The target is a YhcH/YjgK/YiaL family protein from Desulfovibrio, or possibly one domain of it, and the binder is a nanobody.

Target sequence: MILDRLENWSRYFSSPLMDQVRACLAGLGPDSALGERPIQDRDAWVNVFEGRLRPLDQALFEAHRIYADVQVVLAGQDSCGWAPLAGLVPQGEYDPAKDVAFFQLPSSPPDFFTLQPGLFAVFFPDDGHLPQIGGPGTVLKAVAKIRVDLLK

Starting nanobody: QVQLVESGGGLVQAGGSLRLSCAASERNDDINAMGWFRQAPGKEREFVAAISMDRGRTDYADSVKGRFTISRDNNKNTISLQMNSLKPEDTAVYYCAAMEGNGSVRNEDDYDHWGQGTQVTVSS

Co-folded model of the target and the binder:
């Protein structure tokens, strides 16, 4: 996974597609409207949503196979868990329509970080992630979905 | 199971106004967003408007922005759509929908619950 400041984006990405993703994310803020912003067909888009925070015991790890996540907080903060996918136990089957699989919480506490405005996180297919832990309340987020083979 | 019930549809002259309402059959604290979609005869169902249930953040289709206003009741999983300056092209069946997950409010496949629909007819 990646965790860095948005100003350091070019350390990781230099393609025209990822430049468009960065420009979209940079134009978003705490007053942004909800909804999807297309970037390039089924290759990349950005969704702005208000996500519900939840207790750890009501959450499952998730991972994606086709798309990587770029997660940005626009208002509030997101306590996000991370673990290598290889160590996680599946719960249920992969859903190809939604590009998601879920995994049981490990018996030991996972590693956590706080995603705050100005930061970005990238979750690749090998990254089990556990966003929106805490509450009560919500967080305003932008999540970019980019085909993993196009992350350049 | 949550069931959504729309009301307030009807016949109105062009330039007129209508107010649609949608109520959940039971309280469901897991609903994160609610919205309106519409389907005209022979056309695909399209996004109209959505609102987050916690903070009331909104999104609108370009075709209705500035004319339609979505609102919510904080104590109920209930939304309304105030439709002003109605046009004949707004004629459609209007569907209420509710989303429990962190999906895109514009994507109908991300909504978990749907109403039966209410007809809105705008005469020229």

The site spans target strand residues E36, N47, F49, E50, G51, R52, A75, T138 and L140, along with loop residues P30, L34, G35, Q132 and G137. In the starting design, the nanobody's CDR1 loop hydrogen-bonds to target R52 and the backbone of target E50. CDR2 gathers around target E50 and reaches L34 and T138, while CDR3 meets target L34, E36, N47, F49 and Q132.

All structures and outcomes here come from prediction, and none has been measured in an assay. Each mutant is made from and compared with the current lead, the best design up to that point. Numbering is sequential along each chain and follows no antibody scheme, and every substitution is in the nanobody.

Problem. How does N102D, in CDR3, change the starting design?

Solution. Computed binding goes up sharply. N102 lies against target F49 and hydrogen-bonds to target Q132. D102 does both, and also packs against target G51 and hydrogen-bonds to the backbone of target R52. In CDR1, D30 and N32 gain contacts with that arginine too. Aspartate is about the size of asparagine, but both of its side-chain tips accept hydrogen bonds, which plausibly suits this stretch of backbone. This mutant becomes the current lead.

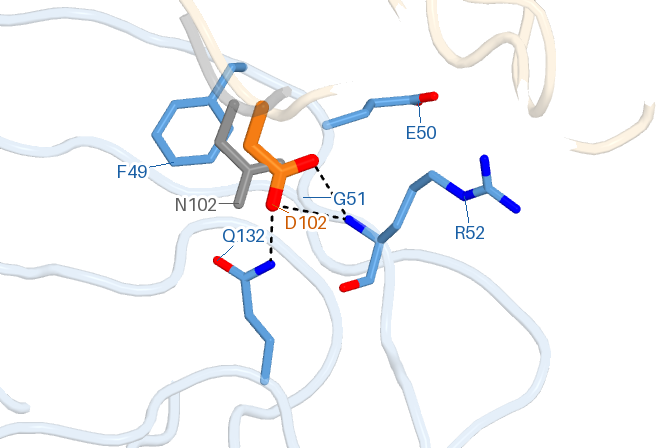
N102D is shown with the old side chain in gray, the new one in orange, and target F49, E50, G51, R52 and Q132 in blue. Throughout, dashed lines are the polar contacts of just the one model drawn; the text goes by what most predictions agree on, which may be fewer bonds.

Problem. What happens when CDR2 takes S52M and R55G together?

Solution. Computed binding goes down steeply. In the lead, binder S52 and R55 both pack against and hydrogen-bond to target E50, whereas the mutant cannot be placed reliably on the target. Methionine lacks serine's hydroxyl and glycine has no side chain, so lost support for the glutamate is a likely cause, though the two effects cannot be separated.

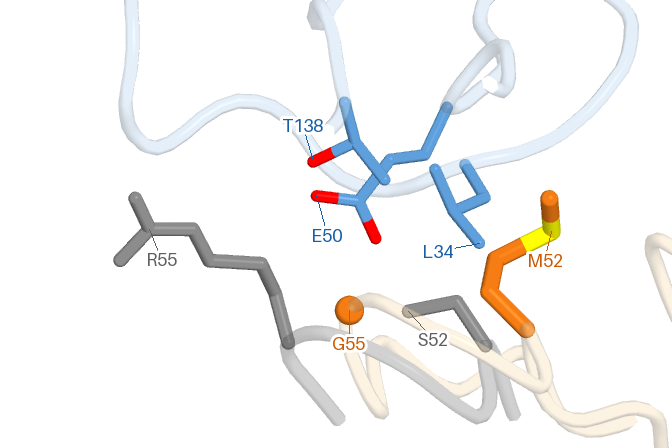
S52M and R55G are shown with target L34, E50 and T138.

Problem. Binder D54, in CDR2, sits near the like charge of target E50. What does D54T do?

Solution. Computed binding goes down. D54 packs against and hydrogen-bonds to target T138. T54 keeps that packing, adds packing on target E50 and R52, and moves its hydrogen bond to E50. Elsewhere, CDR1 rearranges its hydrogen bonds and binder D102 leaves target G51. The aspartate's bond to T138 and the surrounding arrangement may be worth more than relief from charge repulsion.

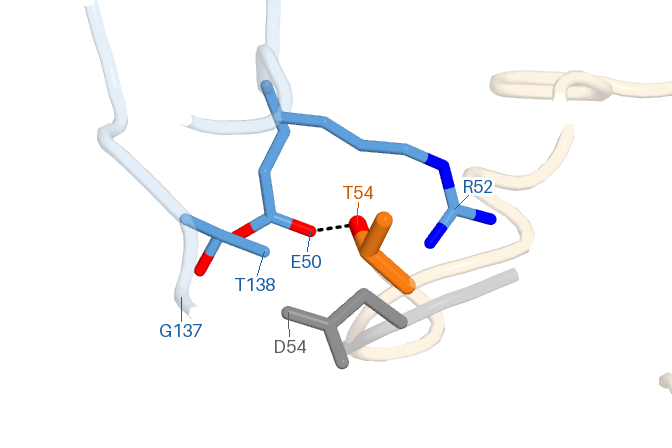
D54T is shown with target E50, R52, G137 and T138.

Problem. How does the pair I31V, in CDR1, and S52T, in CDR2, fare?

Solution. The pair makes computed binding go down. Binder residue 31 only grazes target R52 as either isoleucine or valine, and binder T52 keeps serine's hydrogen bond and packing with target E50. The losses lie elsewhere: binder N32 no longer packs on target R52, and binder T58 loses its backbone hydrogen bond to target L34. This mutant alone cannot show which substitution is responsible.

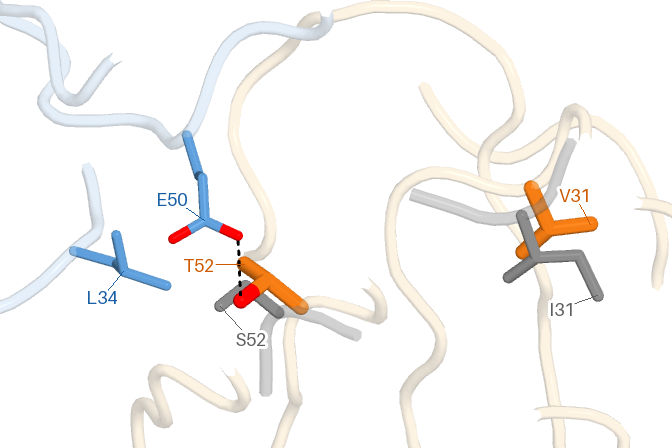
S52T and I31V are shown with target L34 and E50.

Problem. D59E lengthens an acidic side chain in CDR2. What follows?

Solution. Computed binding goes down by a wide margin. Either residue packs against target L34, but with glutamate the backbone hydrogen bonds from binder D29 to target R52, binder R55 to target E50, and binder T58 to target L34 disappear. The extra methylene may shift how the nanobody sits across the site.

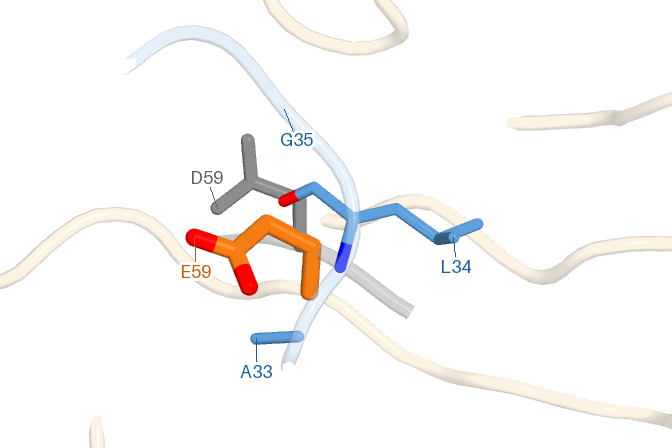
D59E is shown with target A33, L34 and G35.

Problem. What is the effect of combining S52P, in CDR2, with G103L, in CDR3?

Solution. Computed binding goes far down, and the model finds no dependable arrangement for the complex. Proline removes the hydroxyl that binder S52 offers target E50 and constrains the backbone. Leucine adds bulk where binder G103 just brushes target N47 and F49. Either change could disturb the fit.

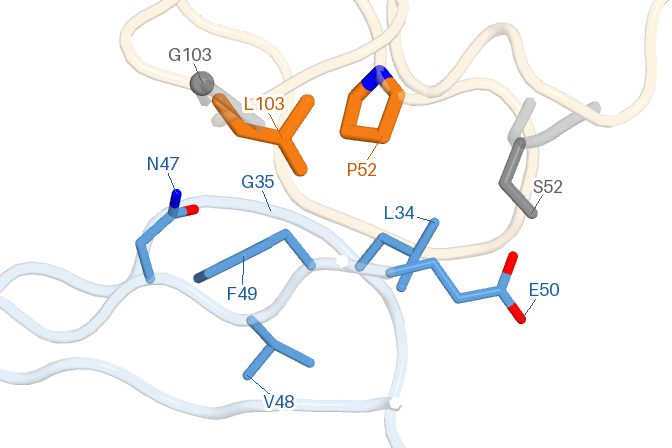
G103L and S52P are shown with target L34, G35, N47, V48, F49 and E50.

Problem. S104Y puts an aromatic ring into CDR3. How does computed binding respond?

Solution. It goes down heavily. Binder S104 rests against target E36, but the mutant's position is too uncertain to assign contacts to Y104. A large ring may be hard to accommodate where a small polar residue sits beside an acidic one.

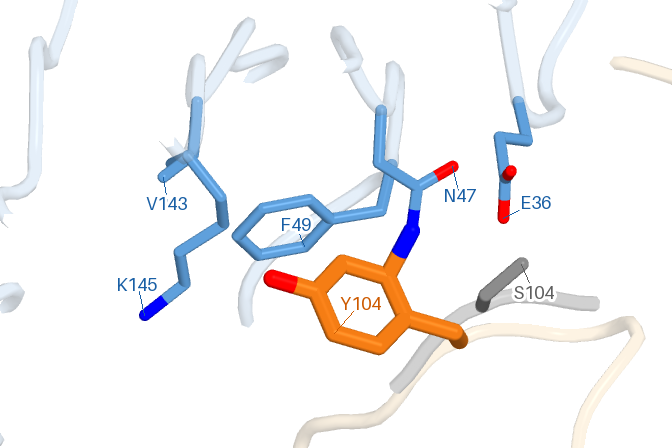
S104Y is shown with target E36, N47, F49, V143 and K145.

Problem. What does R106L, in CDR3, do to the lead?

Solution. Computed binding goes down a long way. Binder R106 scarcely reaches target E36, while L106 packs against target G35 and E36, and binder S104 and N107 gain hydrogen bonds to E36. However, binder D102 gives up target G51 and the R52 backbone, bonding to target N47 instead, and binder T58 loses its bond to target L34. The new contacts seem a poor trade for the original seating of D102. Removing a positive charge near E36 may also matter.

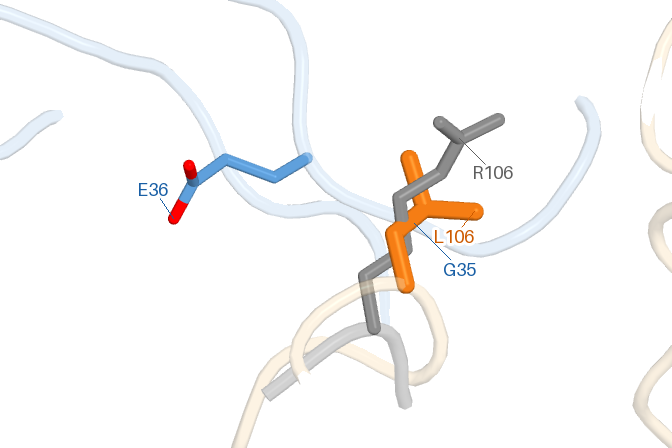
R106L is shown with target G35 and E36.

Problem. Does D102E, in CDR3, change the prediction?

Solution. Yes, computed binding goes down sharply. E102 has the same partners as D102: target F49, G51, Q132 and the R52 backbone. Elsewhere, binder D54 exchanges its hydrogen bond to target T138 for a salt bridge with target R52, while binder I31 and R55 gain hydrogen bonds. These contacts do not readily explain so large a drop. With aspartate ahead of both asparagine and glutamate, the position appears to need short reach as well as negative charge.

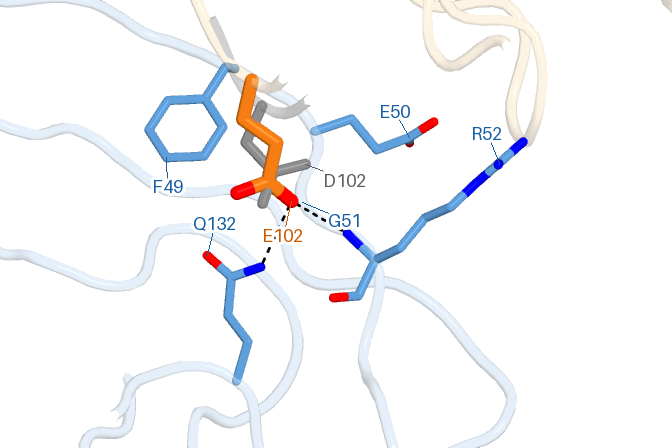
D102E is shown with target F49, E50, G51, R52 and Q132.

Problem. What comes of I31F, in CDR1?

Solution. Computed binding goes up. Like isoleucine, F31 makes only glancing contact with target R52. The backbone of binder E100 gains a hydrogen bond to that arginine, while binder D29 loses its own and binder R55 loses its backbone bond to target E50. The benefit may come indirectly through loop shape, but the contacts do not settle it. This mutant becomes the current lead, carrying N102D and I31F.

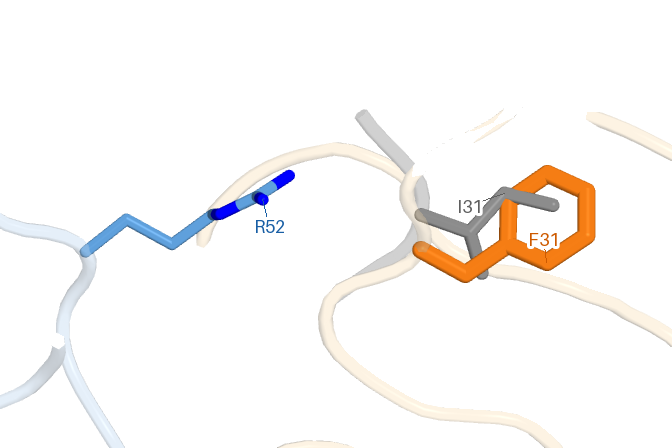
I31F is shown with target R52.

Problem. How does S52T, in CDR2, fare alongside E100F, in CDR3?

Solution. Together they make computed binding go far down. Binder T52 still engages target E50, but F100 merely skims target R52, without the backbone hydrogen bond made by E100. Binder R55 regains its backbone bond to target E50, and binder T58 loses its bond to target L34. Removing an acid near the target's arginine may contribute, although the substitutions are not separated here.

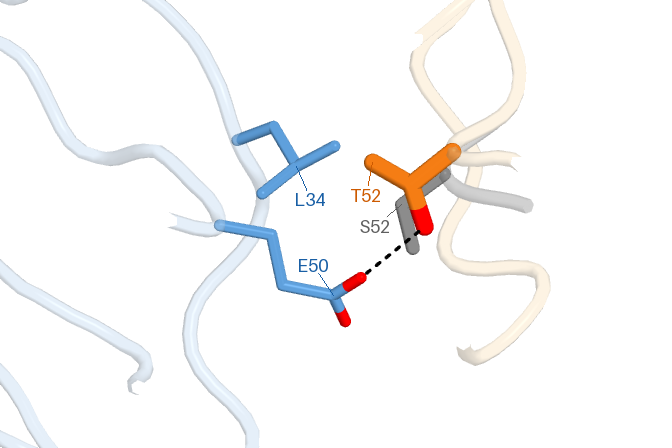
S52T is shown with target L34 and E50.

Problem. What happens when S52T is paired with M99L, in CDR3?

Solution. Here computed binding goes down steeply. Binder residue 99 has no lasting target contact before or after, and binder T52 keeps its hold on target E50. Binder R55 gains hydrogen bonds to target E50 and T138. Against that, target R52 loses its salt bridge with binder D30 and its packing with binder N32, and the bond from binder T58 to target L34 goes. A looser CDR1 is one possible explanation.

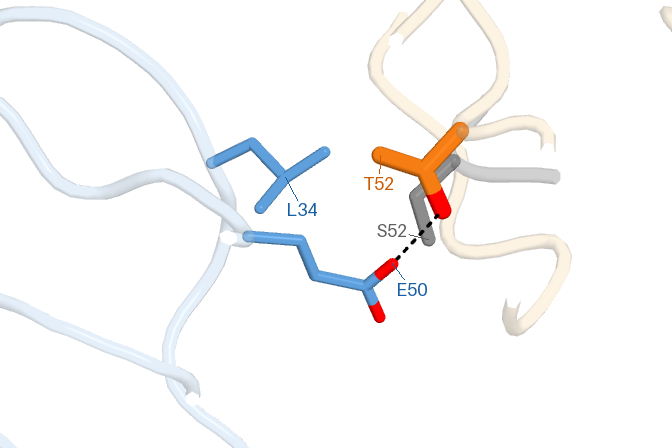
S52T is shown with target L34 and E50.

Problem. What does S104F, in CDR3, do to the current lead?

Solution. Computed binding goes down greatly. Binder S104 packs against target E36, whereas the mutant yields no trustworthy placement. Phenylalanine behaves as tyrosine did, which suggests that the difficulty is the ring and not tyrosine's hydroxyl.

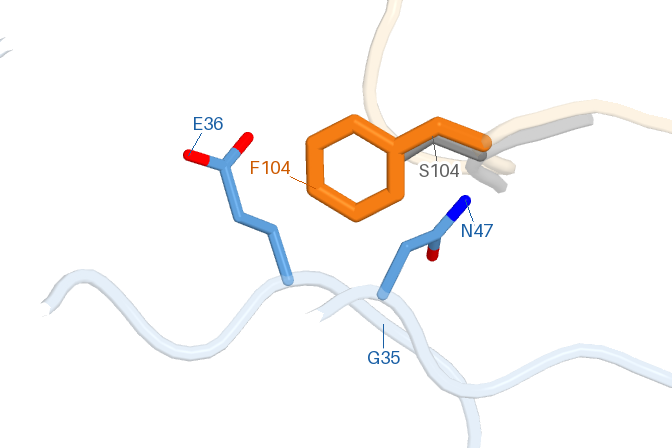
S104F is shown with target G35, E36 and N47.

Problem. What is the effect of S52T on its own?

Solution. Computed binding goes down. Threonine preserves the hydrogen bond and packing with target E50, yet binder T58 again loses its backbone bond to target L34, so the added methyl group may nudge CDR2 in this lead. The drop is smaller than with E100F or M99L alongside, suggesting that each of those carries a cost of its own.

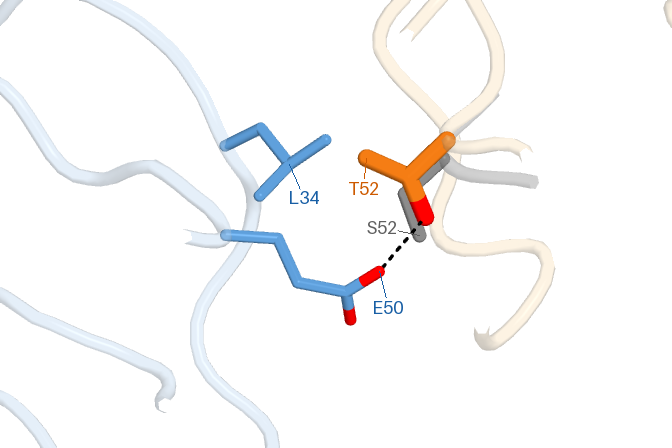
S52T is shown with target L34 and E50.

Problem. How does S52T fare together with A33L, in CDR1?

Solution. With this pair, computed binding goes up. Binder residue 33 makes no steady target contact in either form, and binder T52 still holds target E50. Binder D54 gains a hydrogen bond to the backbone of target T138, and binder R55 regains its backbone bond to target E50. Lost are binder D30's salt bridge with target R52, binder R57's packing on target E50, and binder T58's bond to target L34, which evidently is not essential.

Because S52T alone is unfavorable in the same lead, A33L makes the difference, perhaps by repacking the loops from within. Whether it would help without T52 is untested. Both substitutions join N102D and I31F in the current lead.

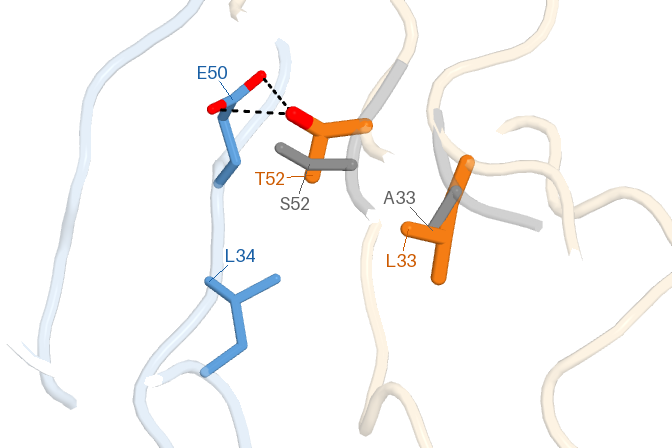
S52T and A33L are shown with target L34 and E50.

Problem. With L33 and T52 in the nanobody, what does S104F do?

Solution. Computed binding goes down, though less severely than before. This time the model places F104, which keeps serine's packing on target E36 and extends to target W45 and N47. The wider contact does not pay off, possibly because the ring crowds a polar patch. The lead keeps S104.

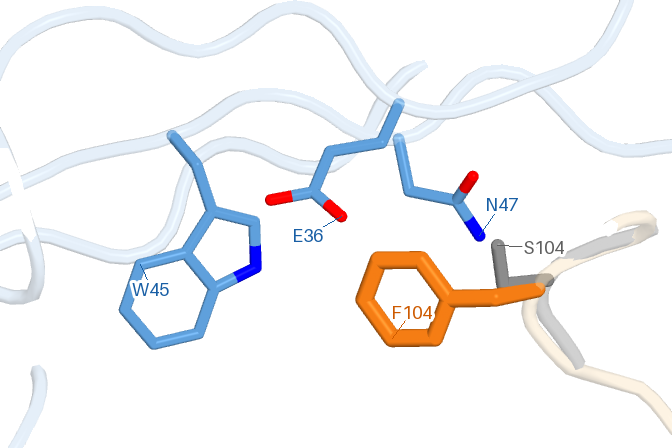
S104F is shown with target E36, W45 and N47.

Problem. D30T removes a negative charge from CDR1. What is the result?

Solution. Computed binding holds about level. Both D30 and T30 hydrogen-bond to target R52 through their backbone, which probably explains why the side chain matters little in this lead. The substitution is not carried forward.

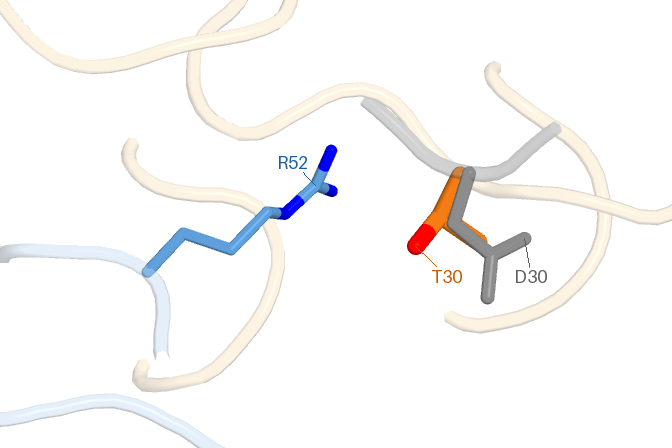
D30T is shown with target R52.

The best design overall carries I31F, A33L, S52T and N102D. Its computed binding is far above that of the starting nanobody, and its interface is predicted with confidence.

Final nanobody: QVQLVESGGGLVQAGGSLRLSCAASERNDDFNLMGWFRQAPGKEREFVAAITMDRGRTDYADSVKGRFTISRDNNKNTISLQMNSLKPEDTAVYYCAAMEGDGSVRNEDDYDHWGQGTQVTVSS

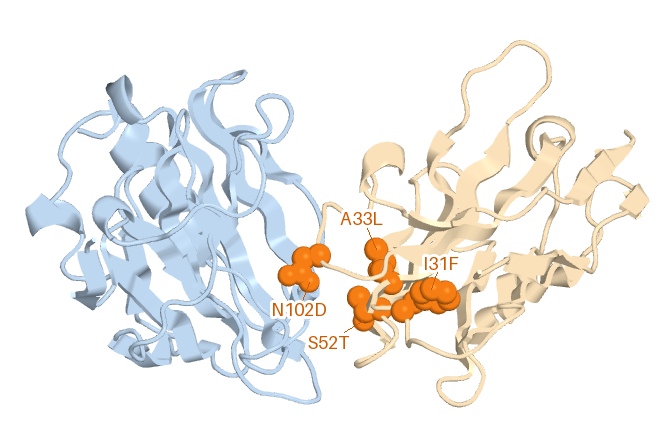
The whole final complex is shown with the target in pale blue, the binder in pale orange, and the side chains that differ from the start as orange spheres.

For this target, the predictions favor a mostly polar grip on the strand from F49 to R52. The clearest preference is a short acid at binder position 102, where aspartate lies against target F49 and G51 and bonds to Q132 and the R52 backbone. Target E50 is served by a small hydroxyl side chain at binder position 52 and by binder R55 and R57, the latter forming a salt bridge. Binder D54 holds target T138 and is favored over threonine despite the nearby like charge. Binder N32 and the backbones of binder D30 and E100 complete the hold on this strand, while binder R57 and V105 cover target L34.

The predictions also favor larger hydrophobic residues at positions with little or no target contact: phenylalanine at binder position 31, and leucine at 33 in the company of T52. They favor keeping binder S104 small and retaining R106, and they disfavor aromatic rings at 104, glutamate at 59 or 102, and T52 without L33. Substitutions at binder positions 55, 99, 100 and 103 appear only in unfavorable pairs, so the case for leaving those alone is less direct.